Tuning a minibinder against a RelE/StbE family toxin

The target was a RelE/StbE family addiction module toxin from Methylopila.

Target sequence: MIVRYTARARDHLRAIGDHIGQDDPIAAGRVLDRIGQAVSRLEAFPLSGRRGRRRGSYELLVPRLPYIVVYRMREDYVDILGVFHAARHPSTRTKP

Starting minibinder sequence: QLTWADLSDKQTEVFYQAMAVYNKNGGKLSKEEIRKTIESIAKKYGLSKKETEEVFEVFINYIQ

Nothing here was measured in a lab; every structure and every change in binding is a computer prediction.

The first candidate carried G26Y, at a binder loop glycine that only grazed the target's R51. Computed binding was about the same, so the starting design remained the template, the best design so far on which each candidate was built. The tyrosine also just brushed R51.

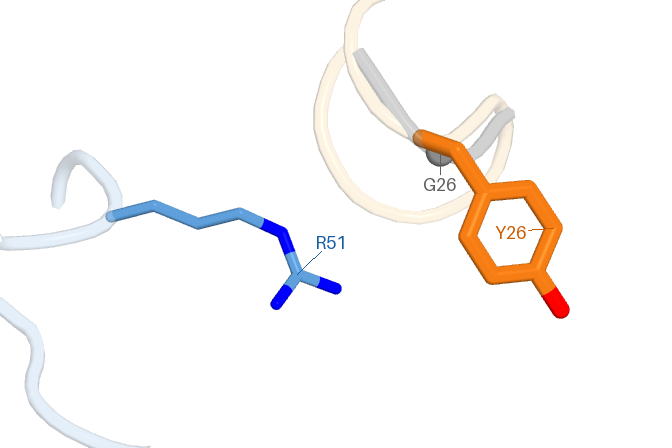
G26Y beside target R51, with the old side chain in gray, the new one in orange and target residues in blue. Throughout, dashed lines are the polar contacts of just the one model drawn; the text counts only contacts that most of the models share.

N23M replaced a helix 1 asparagine that rested against target L47 and hydrogen-bonded to the backbone of L47 and G49. The candidate was predicted to bind far more weakly. It had no reliable pose, plausibly because methionine cannot supply the amide's hydrogen bonds.

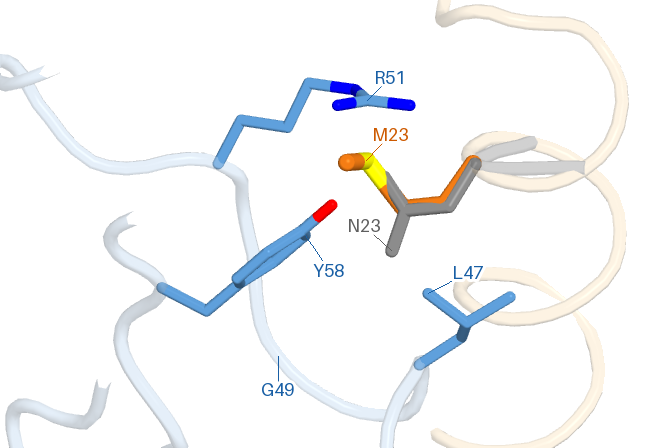
N23M, overlaid on the template's pose, with target L47, G49, R51 and Y58.

G27N changed a loop glycine that had no steady contact with the target. Predicted affinity increased, and this candidate became the template. The asparagine lay against target R51, suggesting that a side chain here could reach surface that glycine left unused.

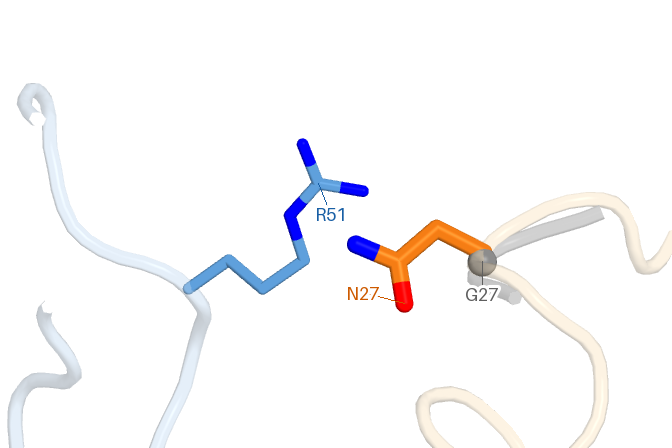
G27N next to target R51.

In helix 1, Y16L swapped out a tyrosine that touched target R41, S48, L60 and P63 and hydrogen-bonded to the backbone of L61. Computed binding went down sharply, and no dependable pose emerged. Leucine probably lacked the ring's reach, and it has no hydroxyl to offer the target backbone.

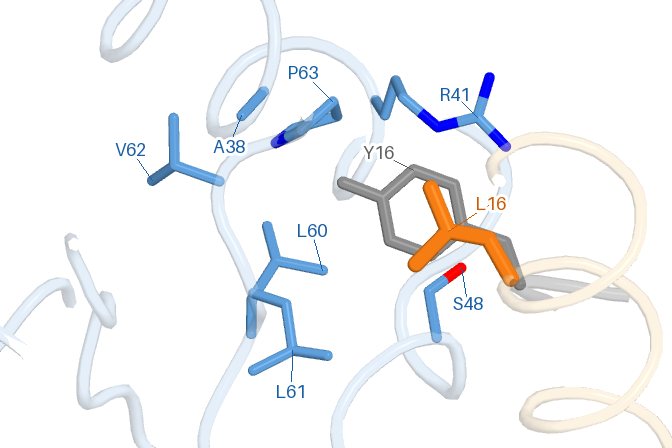
Y16L among target residues including R41, S48, L60, L61 and P63.

E13T put threonine in place of the helix 1 glutamate that formed a salt bridge with target R41. It underperformed badly in silico. The binder could not be placed with confidence, perhaps because a short, neutral side chain cannot pair with the arginine's positive charge.

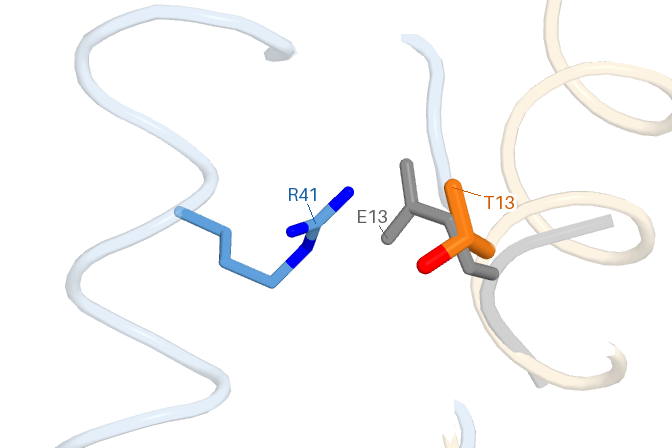
E13T with target R41.

E13Y exchanged that same partner of target R41 for tyrosine. The mutation was predicted to diminish binding. The ring leaned on R41 without a salt bridge, while binder A5 lost contact with target R64 and binder Y62 lost its hydrogen bond to target E59. Packing seemed only a partial substitute for charge.

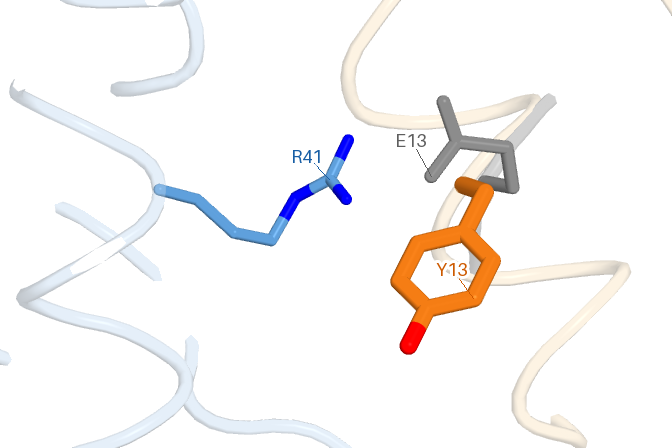
E13Y with target R41.

Y62V altered a helix 3 tyrosine that sat against target R50 and L61, hydrogen-bonding to the backbone of target E59 and, through its own backbone, to R50. Predicted affinity decreased steeply, with no trustworthy pose. Valine was likely too small to span this patch.

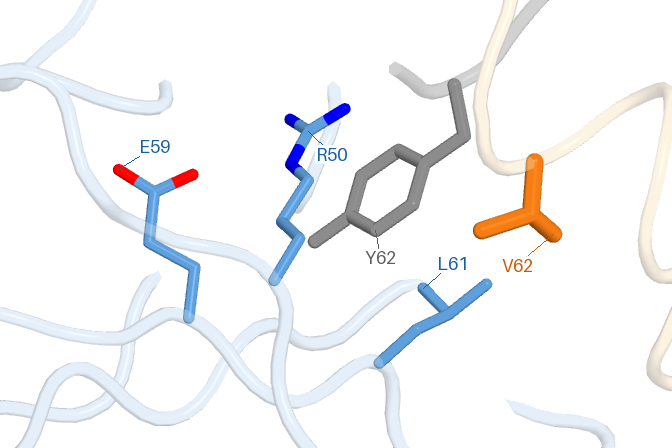
Y62V near target R50, E59 and L61.

M19I changed the helix 1 methionine that lay across target S48, G49 and R50. This candidate was predicted to bind much more weakly. Its pose was uncertain, but isoleucine branches close to the backbone and may have fitted poorly where a slender chain had been.

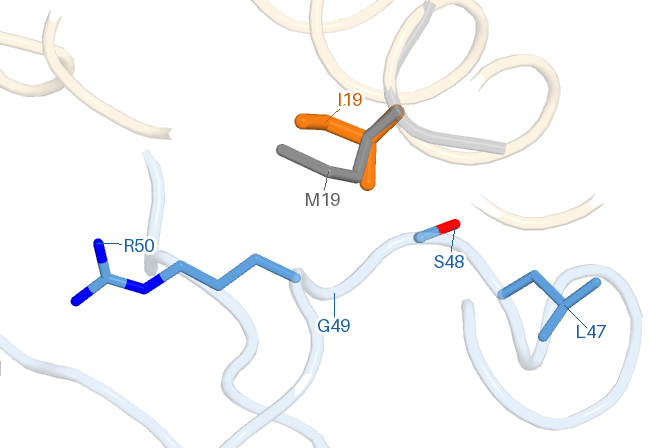
M19I alongside target L47, S48, G49 and R50.

W4D replaced a loop tryptophan that nestled among target L61, P66, I68 and A86 and hydrogen-bonded to the backbone of target V62 and L65. Computed binding went down. Aspartate kept only the L61 contact, although binder A5 gained a backbone-to-backbone hydrogen bond with target R64. A small, charged group presumably made a poor match for this largely nonpolar site.

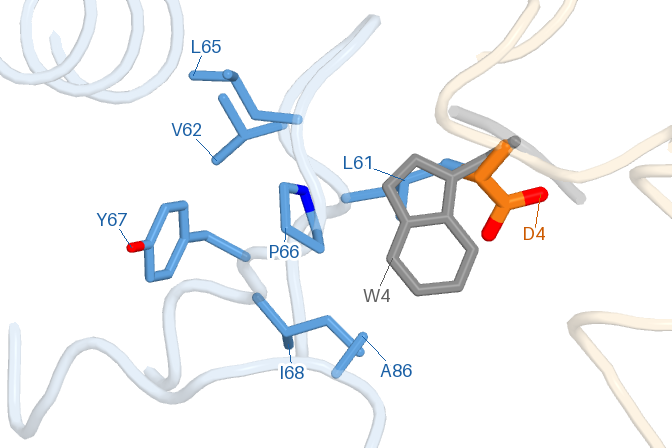
W4D among target residues including L61, V62, L65, P66, I68 and A86.

K24R substituted arginine for a helix 1 lysine that rested on target L47. Predicted affinity hardly moved, and the template kept its lysine. Arginine only skimmed L47, which suggests that this contact contributed little.

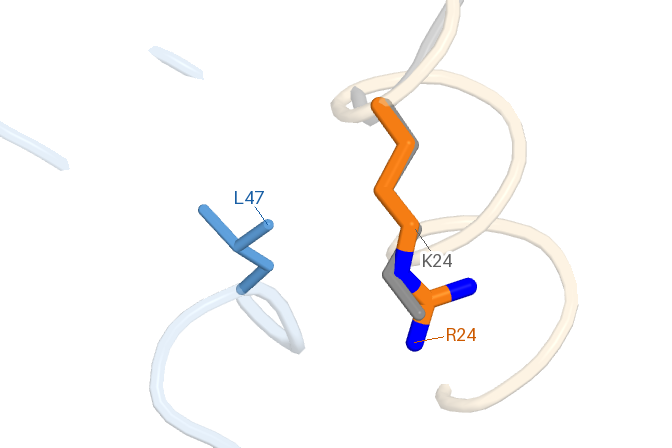
K24R beside target L47.

M19L put leucine at the methionine covering target S48, G49 and R50. It underperformed the template by a wide margin in silico and gave no convincing pose. Leucine suits helices and is similarly hydrophobic, so methionine's unbranched shape probably mattered more than either property.

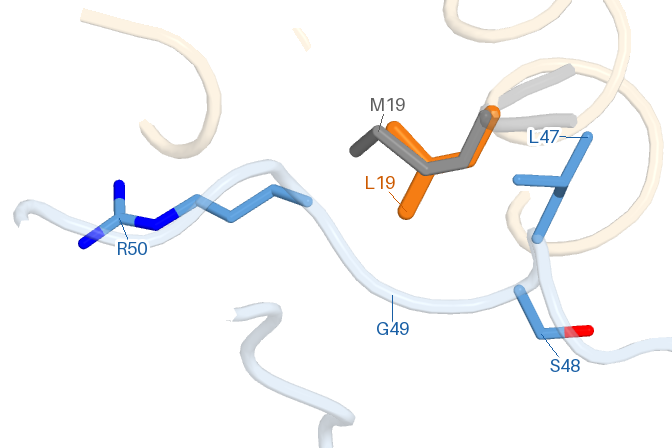
M19L alongside target L47, S48, G49 and R50.

F15M changed a helix 1 phenylalanine in contact with target L61. The mutation was predicted to boost binding and joined G27N in the template. Methionine still touched L61, and binder Y16 now packed against that leucine too. A more flexible side chain may have let its neighbor settle closer.

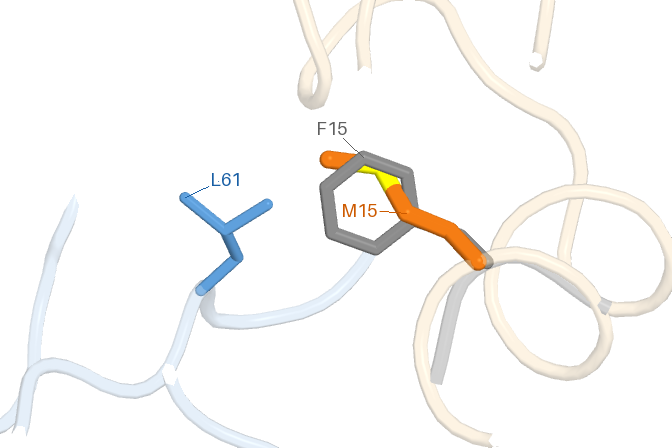
F15M next to target L61.

A5I enlarged a loop alanine that touched target L65. Computed binding went up substantially, making this the new template. Isoleucine reached across target R64, L65 and P66. That broader coverage apparently outweighed the contacts lost between binder W4 and target I68 and between binder Y16 and target L61.

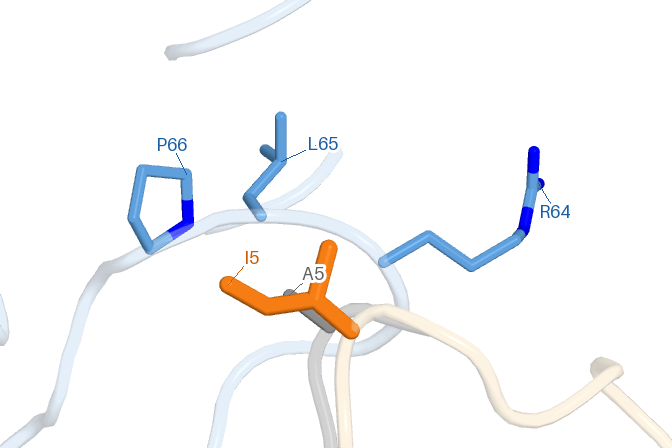
A5I with target R64, L65 and P66.

Y62E placed glutamate at the helix 3 tyrosine that engaged target R50, E59 and L61. The candidate was predicted to bind far more weakly, and its placement was unreliable. Although R50 offered an opposite charge, losing the ring and bringing an acid near E59 likely cost more.

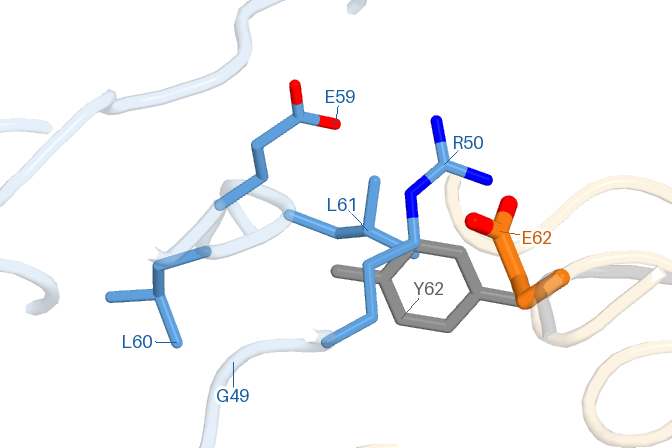
Y62E, overlaid on the template's pose, with target residues including R50, E59 and L61.

W4M replaced the loop tryptophan, which in this template touched target L61, P66 and A86 and hydrogen-bonded to the backbone of target V62 and L65. Predicted affinity decreased greatly. Methionine reached only L61, binder I5 lost target R64, and binder M15 lost target L61. Hydrophobicity alone seemed insufficient without tryptophan's broad ring and hydrogen bonding.

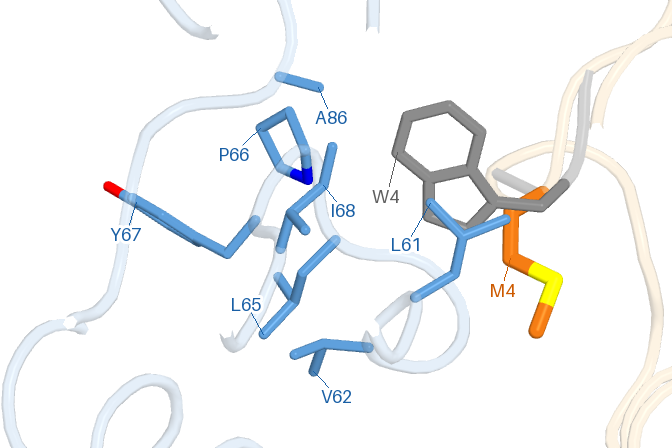
W4M among target residues including L61, V62, L65, P66 and A86.

I5V trimmed the loop isoleucine lying against target R64, L65 and P66. The candidate performed about level with the template in silico, so isoleucine stayed. Valine touched the same residues, implying that the extra carbon was dispensable.

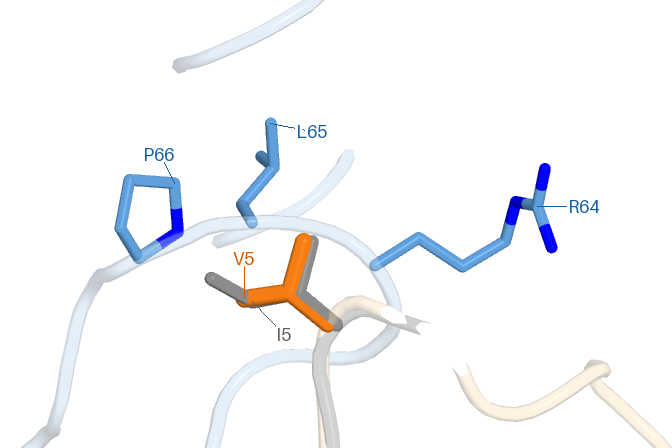
I5V with target R64, L65 and P66.

M19E introduced an acid at the methionine spanning target S48, G49 and R50. Computed binding fell a long way, and no credible pose was found. Glutamate has a similar length, but burying its charge against this stretch was probably costly, even with R50 nearby.

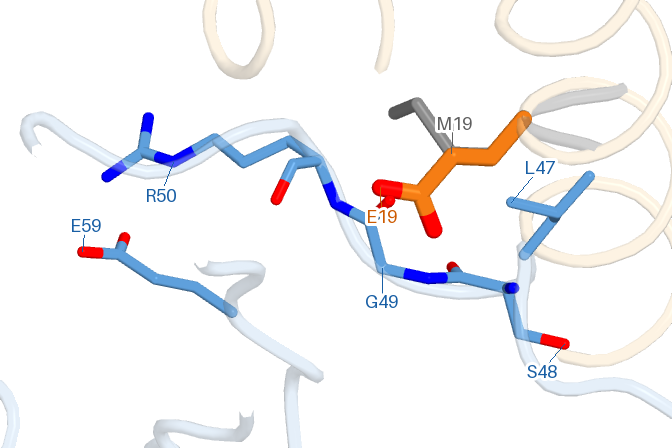
M19E, overlaid on the template's pose, with target L47, S48, G49, R50 and E59.

Y16S put serine at the helix 1 tyrosine that contacted target R41, S48, L60 and P63 and bonded to the L61 backbone. It was predicted to diminish binding severely. Serine made only glancing contact with target S48, and binder M15 lost touch with target L61. A hydroxyl apparently did little without the ring to position it and fill the space.

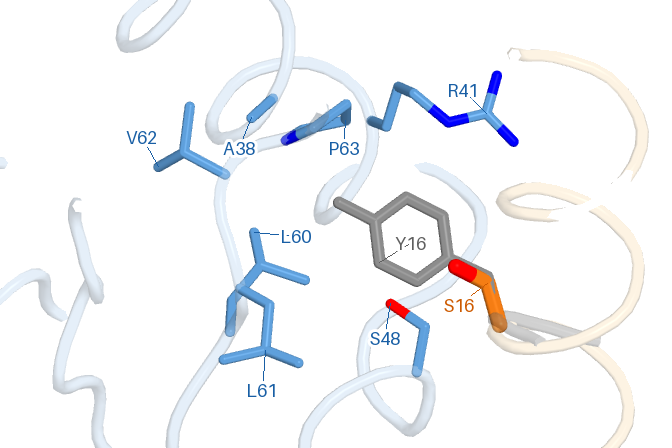
Y16S among target residues including R41, S48, L60, L61 and P63.

Y62W installed tryptophan at the helix 3 tyrosine that lay against target R50 and L61 and hydrogen-bonded to R50 and E59. The candidate was predicted to bind more tightly and became the template. Tryptophan kept the backbone hydrogen bond to R50 and gave up the one to E59, while packing against target R50, E59, L61 and I68. Binder W4 regained target I68 and binder N27 added a hydrogen bond to target R51, though binder Y16 lost target P63. Read alongside valine and glutamate, this suggests that aromatic surface mattered more here than tyrosine's hydroxyl.

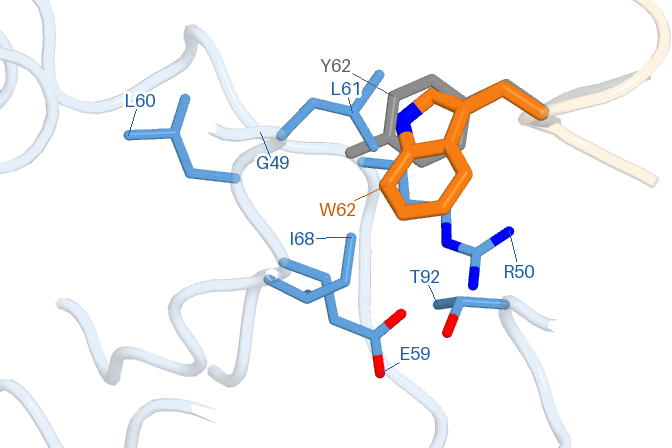
Y62W among target residues including R50, E59, L61 and I68.

That candidate, A5I/F15M/G27N/Y62W relative to the starting design, was the best overall. It far outperformed the start in silico, and its interface was predicted with confidence.

Final sequence: QLTWIDLSDKQTEVMYQAMAVYNKNGNKLSKEEIRKTIESIAKKYGLSKKETEEVFEVFINWIQ

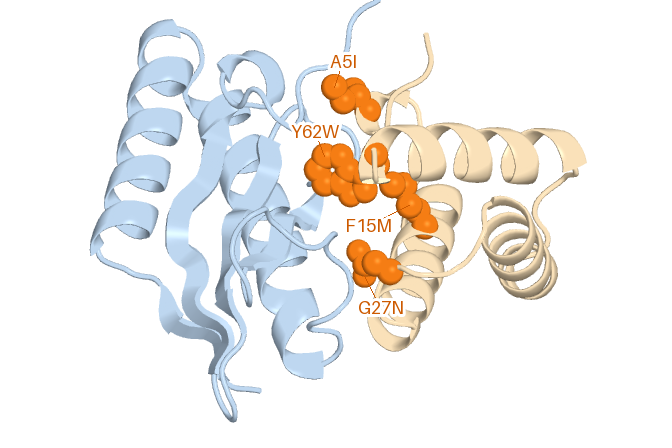
The final complex, with the target in pale blue, the binder in pale orange and the A5I/F15M/G27N/Y62W side chains as orange spheres.

Against this target, the predictions favor a binder that covers the nonpolar surface around target L61, P66 and I68 and hydrogen-bonds to the exposed backbone nearby. Large aromatics carry much of that job: tryptophan at binder position 4, tyrosine at 16, and tryptophan in preference to tyrosine at 62. Along helix 1, the predictions favor glutamate at 13 to pair with target R41, methionine at 15 against target L61, methionine at 19 over target S48 to R50, and asparagine at 23 for the backbone of target L47 and G49. In the loops, they favor isoleucine or valine at 5 to cover target R64 to P66, and asparagine at 27 to reach target R51.

The changes to avoid, by the same predictions, are smaller, nonaromatic side chains at binder positions 4, 16 and 62, branched or acidic ones at 19, and loss of the charge at 13 or the amide at 23. The mutations tried at 24 and 26 made little difference to computed binding.